Target, from Bud emergence protein 1 of Saccharomycetales: GPLGSLYAIVLYDFKAEKADELTTYVGENLFICAHHNCEWFIAKPIGRLGGPGLVPVGFVSIIDIATGYATGNDVIEDIKSVNLPTVQEWKSNIARYKASNISLGSVE

Starting nanobody: QVQLQESGGGLVQAGGSLRLSCAASGSDVSSNAMGWYRQAPGKQREFVAISWPSGINYAGSVKGRFTISRDNAKNTVYLQMNSLEPEDTAVYYCNVKINNLLYWGQGTQVTVSA

This is the structural model for those sequences.
């Protein structure tokens, strides 16, 4: 199925310690692009430059955009509700898109 | 339904130490992120520290002085506060994230005198 995304708010400050992690601060809004083992999200900040990068699942709350409140669901339920890709699926989709564009561009 | 009870607050002189405790009841929280926030008079509640199964993090203003730890057998998280400064004066709140919701304790007052 099509790749989905989630919207989240940061609950705890997270300081990146590795190059693939995203430093985030309490109160920031994030787009959630992918998950890894239900432990990490790939996220992009909303309202500033940065990411994408890894943020711990336990540091954010998934927000229902229609209500503005936390969903109250188990994180697995939220992931399934939008068919949020795994990190590997997300990377593969981006790689195929870029490769496809390169191929099409060579036709000129 | 989870309930959180903080304890260990009090009055201490600058340079001193305190250890806060937050005991959880009504749910086993050993696999959940648990943390500490604080709120000084007239200010917004601010992040202090977090413990989760894969790690620990701190606000910049307390790093090196505060240490969060957890005793899962007692369903309790701790905050060891050393080298306290008057700017650390606040009500300290424990919280836990369960099913995408954040649950709060009632808080414990910490007052640091010059």
């Amino acid at each position: 199925g099509p790749l989905g995304s989630l919207y989240a708010i940061v609950l705890y400050d997270f300081k990146a310690e590795k190059a693939d992690e995203l430093t985030t601060y309490v109160g920031e809004n994030l787009f959630i692009c992918a998950h890894h083992n239900c432990e990490w999200f790939i996220a992009k900040p909303i309202g500033r430059l940065g990411g994408p990068g890894l943020v711990p699942v336990g540091f954010v709350s998934i927000i229902d955009i229609a209500t503005g409140y936390a969903t109250g669901n188990d994180v697995i339920e939220d992931i399934k509700s939008v068919n949020l890709p795994t990190v590997q699926e997300w990377k593969s989709n981006i790689a195929r898109y870029k490769a496809s564009n390169i191929s099409l561009g060579s036709v000129e | 339904q989870v309930q959180l009870q903080e304890s260990g607050g009090g009055l201490v002189q600058a340079g001193g130490s305190l250890r806060l405790s937050c005991a959880a009841s009504g749910s086993d929280v050993s696999s959940n992120a648990m943390g500490w926030y604080r709120q000084a008079p007239g200010k917004q509640r601010e992040f202090v520290a977090i413990s989760w199964p894969s790690g620990i993090n701190y606000a910049g203003s307390v790093k090196g002085r505060f240490t969060i730890s957890r005793d899962n057998a007692k369903n309790t998280v701790y905050l060891q506060m050393n080298s306290l400064e008057p700017e650390d004066t606040a009500v300290y709140y424990c919280n836990v994230k369960i099913n995408n919701l954040l649950y709060w304790g009632q808080g414990t007052q910490v007052t640091v005198s010059a």

The nanobody sits on a target surface formed by the loop containing Leu11, Tyr12 and Asp13, the stretch from Pro56 to Ile62, and the loop around Gly72. Its framework, CDR2 and CDR3 all take part. Residues are numbered sequentially along each chain, without an antibody numbering scheme. Every structure and binding outcome here comes from computation, and nothing has been measured.

Problem: What does N95W/N99K in CDR3 do to the starting design?

Solution: Predicted affinity falls. The binder's Asn95 hydrogen-bonds to and packs against the target's Tyr12, while Asn99 only grazes the target loop from Gly72 to Asp74. The variant has no reliable placement. Tryptophan may crowd Tyr12, but the two replacements cannot be judged separately.

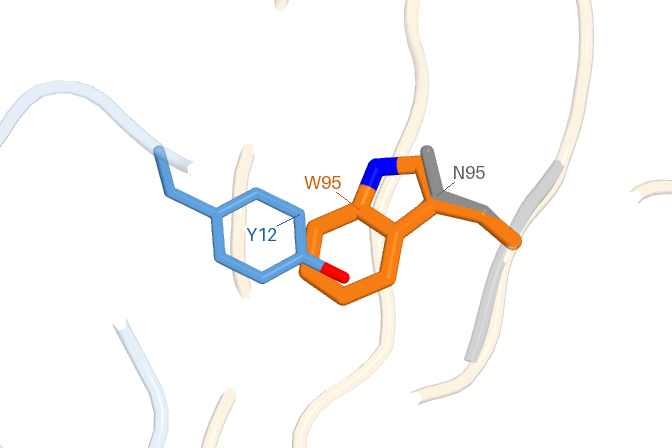
N95W beside target Tyr12, overlaid on the earlier pose, with the old side chain gray, the new one orange and the target blue. The close-ups each come from a single predicted structure, whose polar contacts are dashed; the description keeps to bonds found in a majority of the models.

Problem: How does G35L in CDR1 fare?

Solution: It is predicted to impair binding. The binder's Gly35 lies just within reach of the target's Tyr12, and with leucine there the complex is uncertain. A branched side chain probably needs more room than this spot offers.

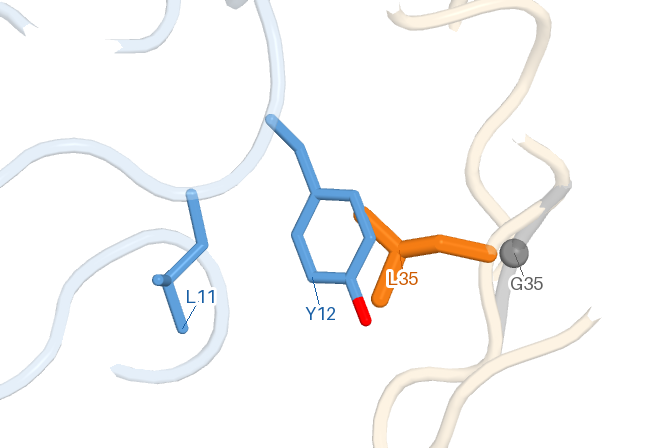
G35L on the earlier pose, with target Leu11 and Tyr12.

Problem: What follows from G35K/N99S?

Solution: Computed binding goes down. Both original residues make only faint contact, Gly35 with the target's Tyr12 and Asn99 with its Gly72 loop, yet no dependable pose emerges. A long, charged lysine may fit poorly beside Tyr12, though the serine could contribute.

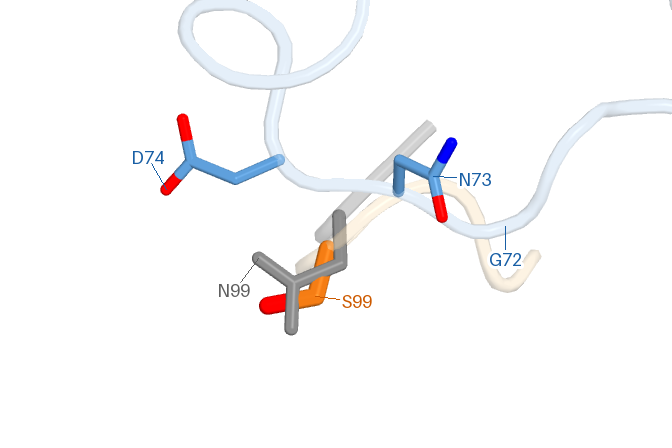
N99S on the earlier pose, with target Gly72, Asn73 and Asp74.

Problem: What is the effect of N57T in CDR2?

Solution: Predicted affinity stays about level, and the starting design is kept. The binder's Asn57 hydrogen-bonds to the backbone of the target's Asp13, whereas threonine merely brushes Asp13 and Phe59. That bond appears dispensable by itself.

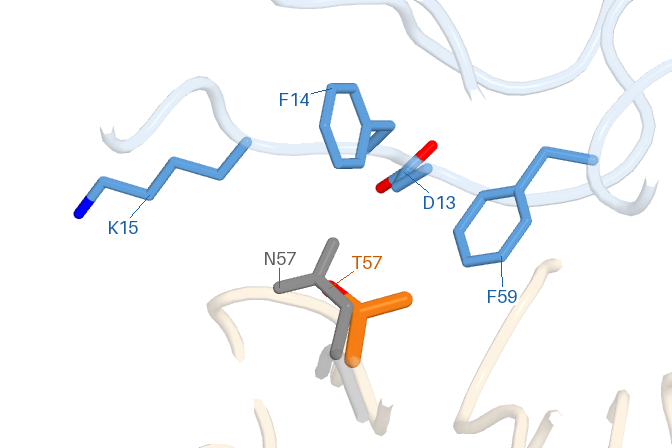
N57T with target Asp13, Phe14, Lys15 and Phe59.

Problem: How does I50Y/W52I in CDR2 compare?

Solution: The variant is predicted to bind worse. The binder's Ile50 rests against the target's Tyr12 and Phe59, and Trp52 against Pro56 and Phe59. Moving the aromatic bulk from position 52 to 50 leaves the pose unresolved, suggesting that this hydrophobic patch needs the right shapes as well as nonpolar surface.

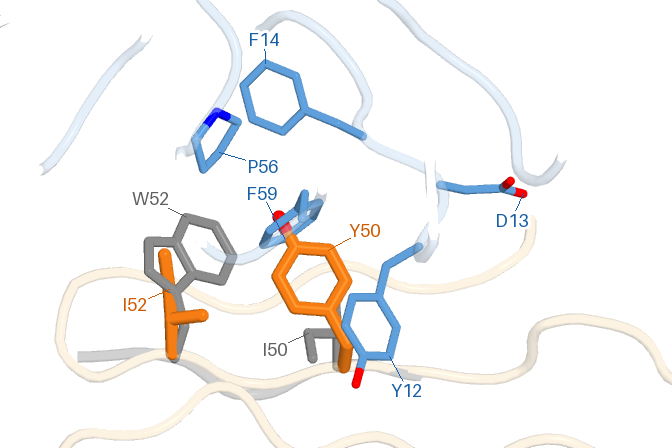
I50Y/W52I on the earlier pose, with target Tyr12, Pro56, Phe59 and their neighbors.

Problem: What happens with K97H in CDR3?

Solution: Predicted affinity drops. The binder's Lys97 lies along the target's Leu11 and Gly58 and hydrogen-bonds to the backbone of Val57 and Val60. Histidine yields no trustworthy complex, plausibly because its short ring cannot reproduce lysine's reach and terminal amino group.

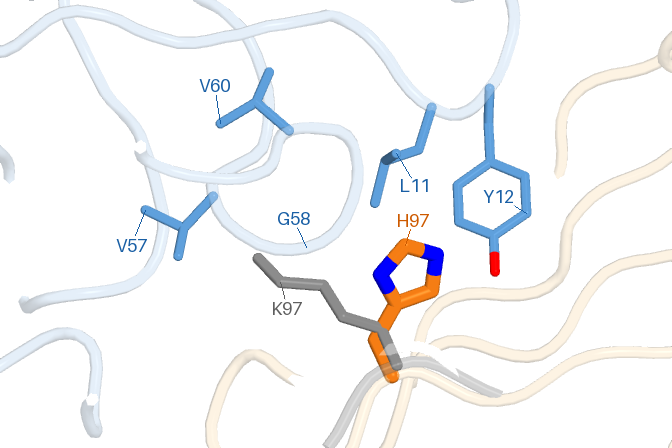
K97H on the earlier pose, with target Leu11, Val57, Gly58 and Val60.

Problem: What comes of N95Y/N100H?

Solution: The pair is predicted to impair binding. Asn95 bonds to the target's Tyr12, while Asn100 hydrogen-bonds to the target's Ser61, Ile62 and Thr71. With rings replacing both compact amides, the nanobody cannot be placed with confidence. Either change could disrupt these polar contacts.

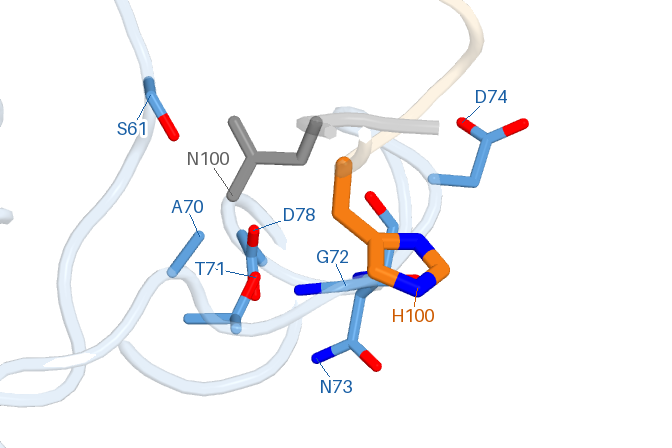
N100H on the earlier pose, near target Ser61, Thr71, Gly72 and Asp78.

Problem: How does I50W fare alone?

Solution: Computed binding goes down. Isoleucine fits against the target's Tyr12 and Phe59, but tryptophan gives no settled pose. The space beside these two rings seems to suit a medium aliphatic side chain.

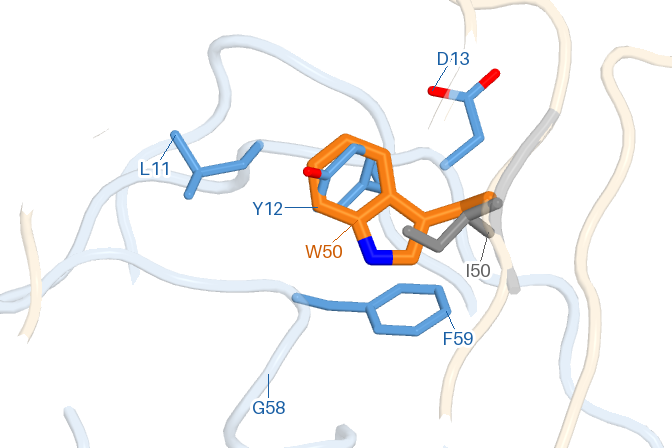
I50W on the earlier pose, with target Tyr12, Phe59 and their neighbors.

Problem: What does N57S/L101H do?

Solution: Predicted affinity rises, making this the best design so far. Ser57 keeps the hydrogen bond to the backbone of the target's Asp13. His101 only skims the target's Ala70 and Gly72, where leucine packed on Gly72, and the binder's Leu102 gains contact with the target's Tyr12. These modest shifts do not clearly explain the gain, and neither replacement can claim it alone.

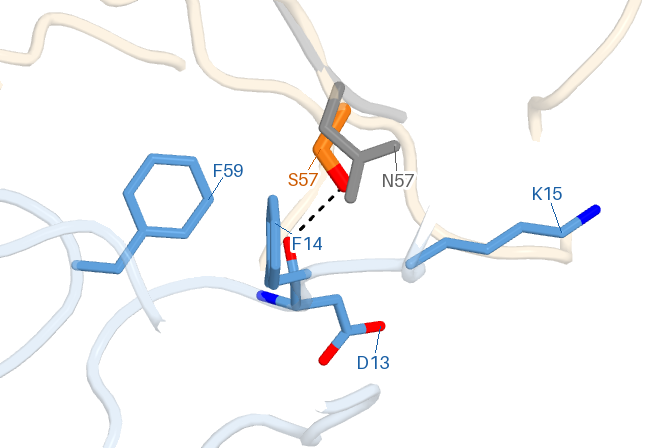
N57S with target Asp13, Phe14, Lys15 and Phe59.

Problem: With N57S/L101H carried forward, what does Y58F/N95F do?

Solution: Computed binding goes down sharply. The binder's Tyr58 hardly reaches the target's Asp13, whereas Asn95 hydrogen-bonds to Tyr12. The new arrangement is uncertain. Phenylalanine cannot make that bond, which makes position 95 the likelier cause, although its aromatic replacements have all come with a second change.

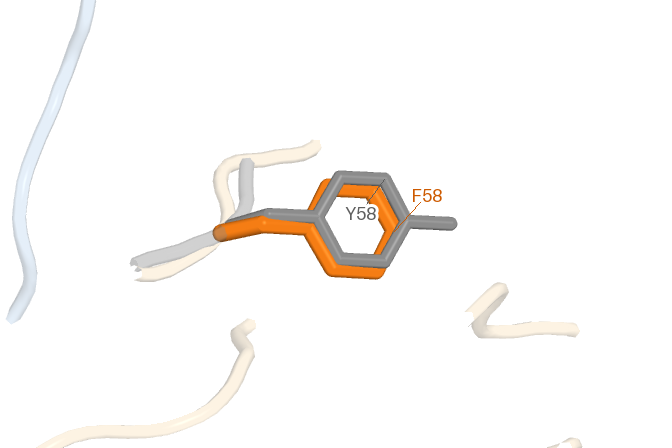
Y58F on the earlier pose, with no target residue near enough to draw.

Problem: What is the result of I50F/K97M?

Solution: The variant is predicted to bind much worse, and no credible pose is found. Phenylalanine enlarges the binder residue facing the target's Tyr12 and Phe59. Methionine resembles lysine's stem but cannot donate its hydrogen bonds to the backbone of the target's Val57 and Val60. Either could account for the loss.

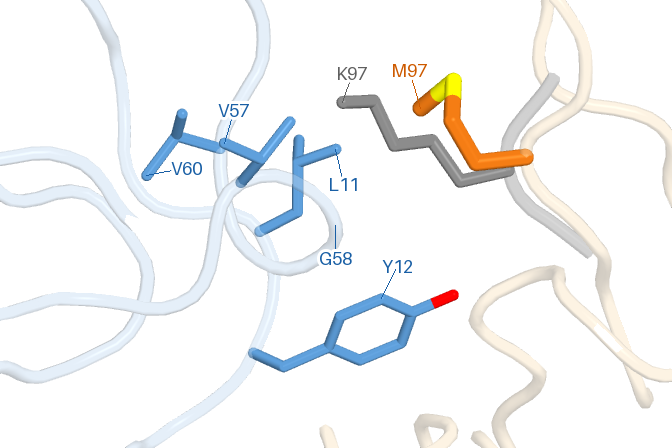
K97M on the earlier pose, with target Leu11, Val57, Gly58 and Val60.

Problem: How does W52D/Y58K in CDR2 perform?

Solution: Predicted affinity falls steeply. The binder's Trp52 now covers the target's Phe14, Pro56 and Phe59, while Tyr58 is peripheral. The variant's placement is unreliable. Putting a small acid against that nonpolar patch is probably costly, though the lysine's share is unknown.

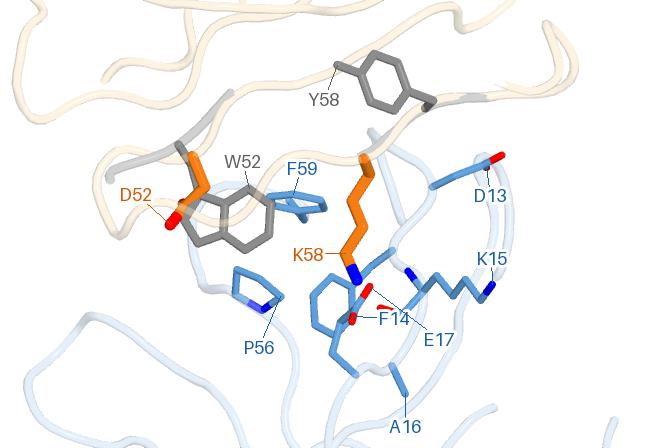
W52D/Y58K on the earlier pose, with target Asp13 to Glu17, Pro56 and Phe59.

Problem: What does P53S in CDR2 do?

Solution: It is predicted to improve binding greatly and becomes the best design so far. Pro53 has no consistent target contact, but serine hydrogen-bonds to the target's Glu39. The binder's Ser54 also bonds to Glu39 and packs on Trp40, and Trp52 gains the target's Gly58 while leaving Phe14. The binder's Asn99 and Leu102 lose contact with Asp74 and Tyr12, respectively. Removing proline may let the loop settle toward Glu39 while supplying a hydroxyl to meet it.

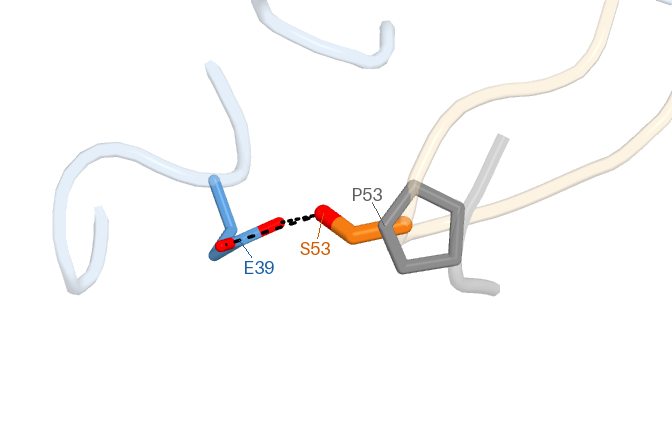
P53S with target Glu39.

Problem: With Ser53 in place, how does G35D fare?

Solution: Computed binding goes far down. Where glycine lightly touches the target's Tyr12, aspartate leaves the complex ill-defined. It likely crowds this spot and buries a charge without a partner.

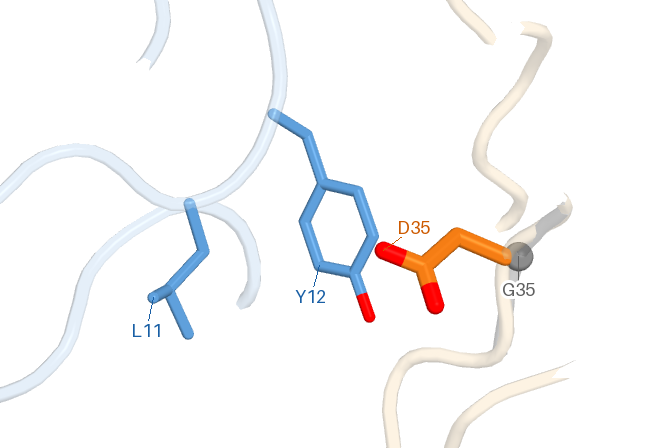
G35D on the earlier pose, with target Leu11 and Tyr12.

Problem: What follows from S57R?

Solution: The variant is predicted to bind worse. Ser57 bonds to the backbone of the target's Asp13 and packs on Phe59, whereas arginine forms salt bridges with the target's Glu17 and Glu21. The binder's Ala33 and Trp52 gain contacts too, but framework Tyr37 loses its bond to the target's Leu11 backbone, and Phe47 comes off the target's Tyr12 and Asp13. The new charge pairs seem to shift the nanobody at the expense of its framework contacts.

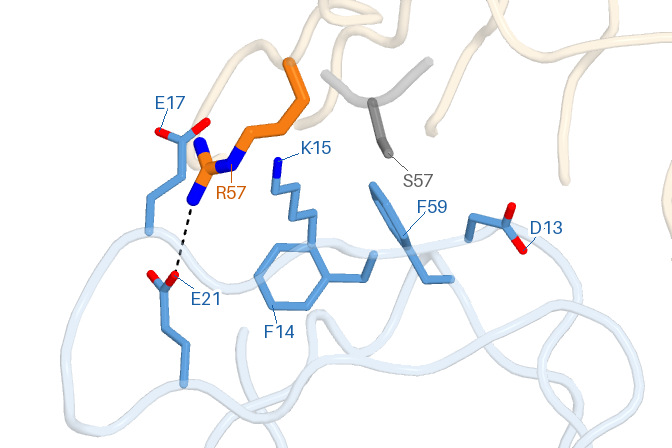
S57R with target Asp13, Glu17, Glu21 and Phe59.

Problem: What is the effect of G55K in CDR2?

Solution: Predicted affinity rises strongly, and the variant is now the best design so far. Gly55 scarcely meets the target's Phe59. Lysine forms a salt bridge with the target's Glu39 and packs against Trp40, Pro56 and Phe59, while the binder's Ser54 gives up its Glu39 and Trp40 contacts. Lysine probably suits this spot because its carbon chain covers the rings while its charged tip reaches the acid.

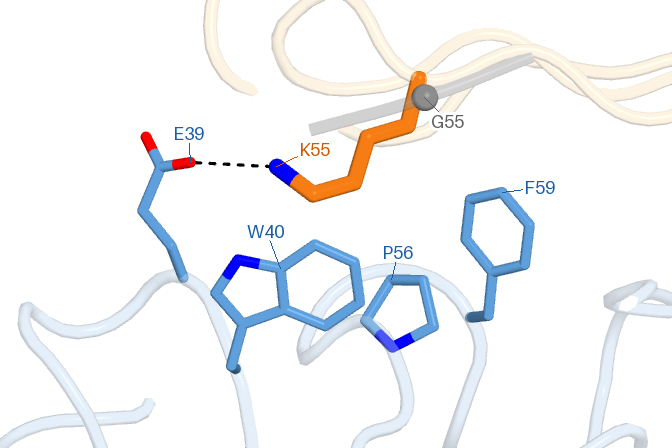
G55K with target Glu39, Trp40, Pro56 and Phe59.

Problem: With Lys55 retained, what does G35A do?

Solution: Computed binding is essentially unchanged, so glycine stays. Alanine packs on the target's Tyr12, but the binder's Asn95 stops packing there. A methyl group apparently fits, trading one contact for another.

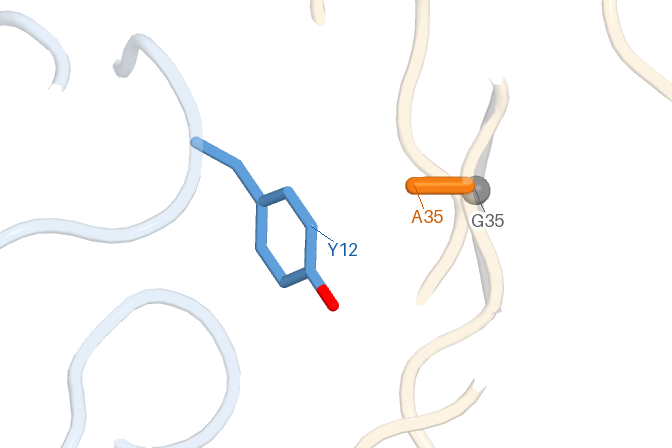
G35A with target Tyr12.

Problem: What comes of W52N/N100R?

Solution: The pair is predicted to impair binding severely. Trp52 by now lies against the target's Glu39 and Pro56 through Phe59, and Asn100 hydrogen-bonds to the target's Ser61, Ile62, Thr71, Asn73 and Asp78. No convincing pose remains. Shrinking the broad ring and lengthening the compact amide could each be damaging.

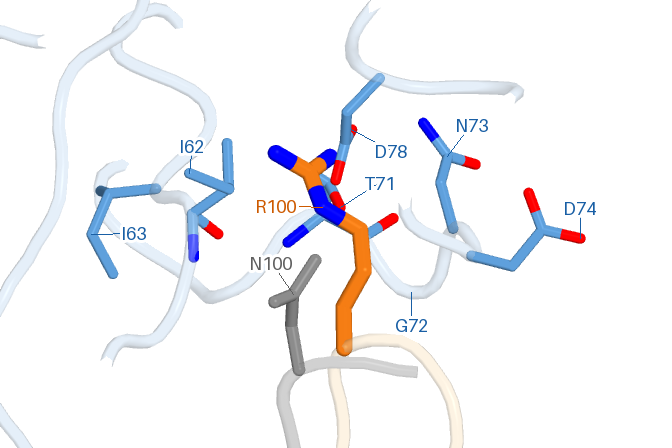
N100R on the earlier pose, near target Ile62, Thr71, Asn73 and Asp78.

The best design overall carries P53S/G55K/N57S/L101H. It is predicted to bind far better than the start, with a confidently modelled interface.

Final nanobody: QVQLQESGGGLVQAGGSLRLSCAASGSDVSSNAMGWYRQAPGKQREFVAISWSSKISYAGSVKGRFTISRDNAKNTVYLQMNSLEPEDTAVYYCNVKINNHLYWGQGTQVTVSA

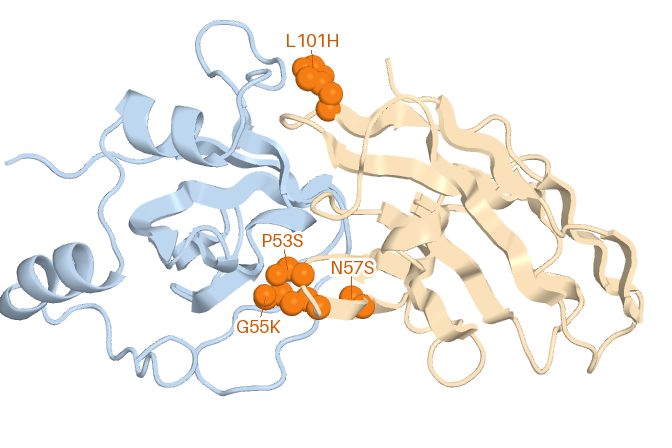
The final complex, with the target pale blue, the binder pale orange and the changed side chains as orange spheres.

The predictions favor a binder that encloses the target's Tyr12 with framework Tyr37 and Phe47, a medium aliphatic Ile50 and a small polar Asn95, leaving only glycine or alanine at position 35. A broad Trp52 covers the target's Pro56 to Phe59, Lys97 reaches the backbone of Val57 and Val60, and Asn100 bonds around Ser61 and Thr71. The evidence for keeping binder residues 52, 95 and 100 comes from their contacts and from paired replacements only.

The largest predicted gains come at the target's Glu39 and Trp40, from a hydroxyl at binder position 53 and a long, positive side chain at 55. Position 57 is best kept small and polar. The predictions argue against bulk or charge at 35, aromatic rings at 50, loss of lysine at 97, and salt bridges that come at the cost of the framework's contacts with the Tyr12 loop.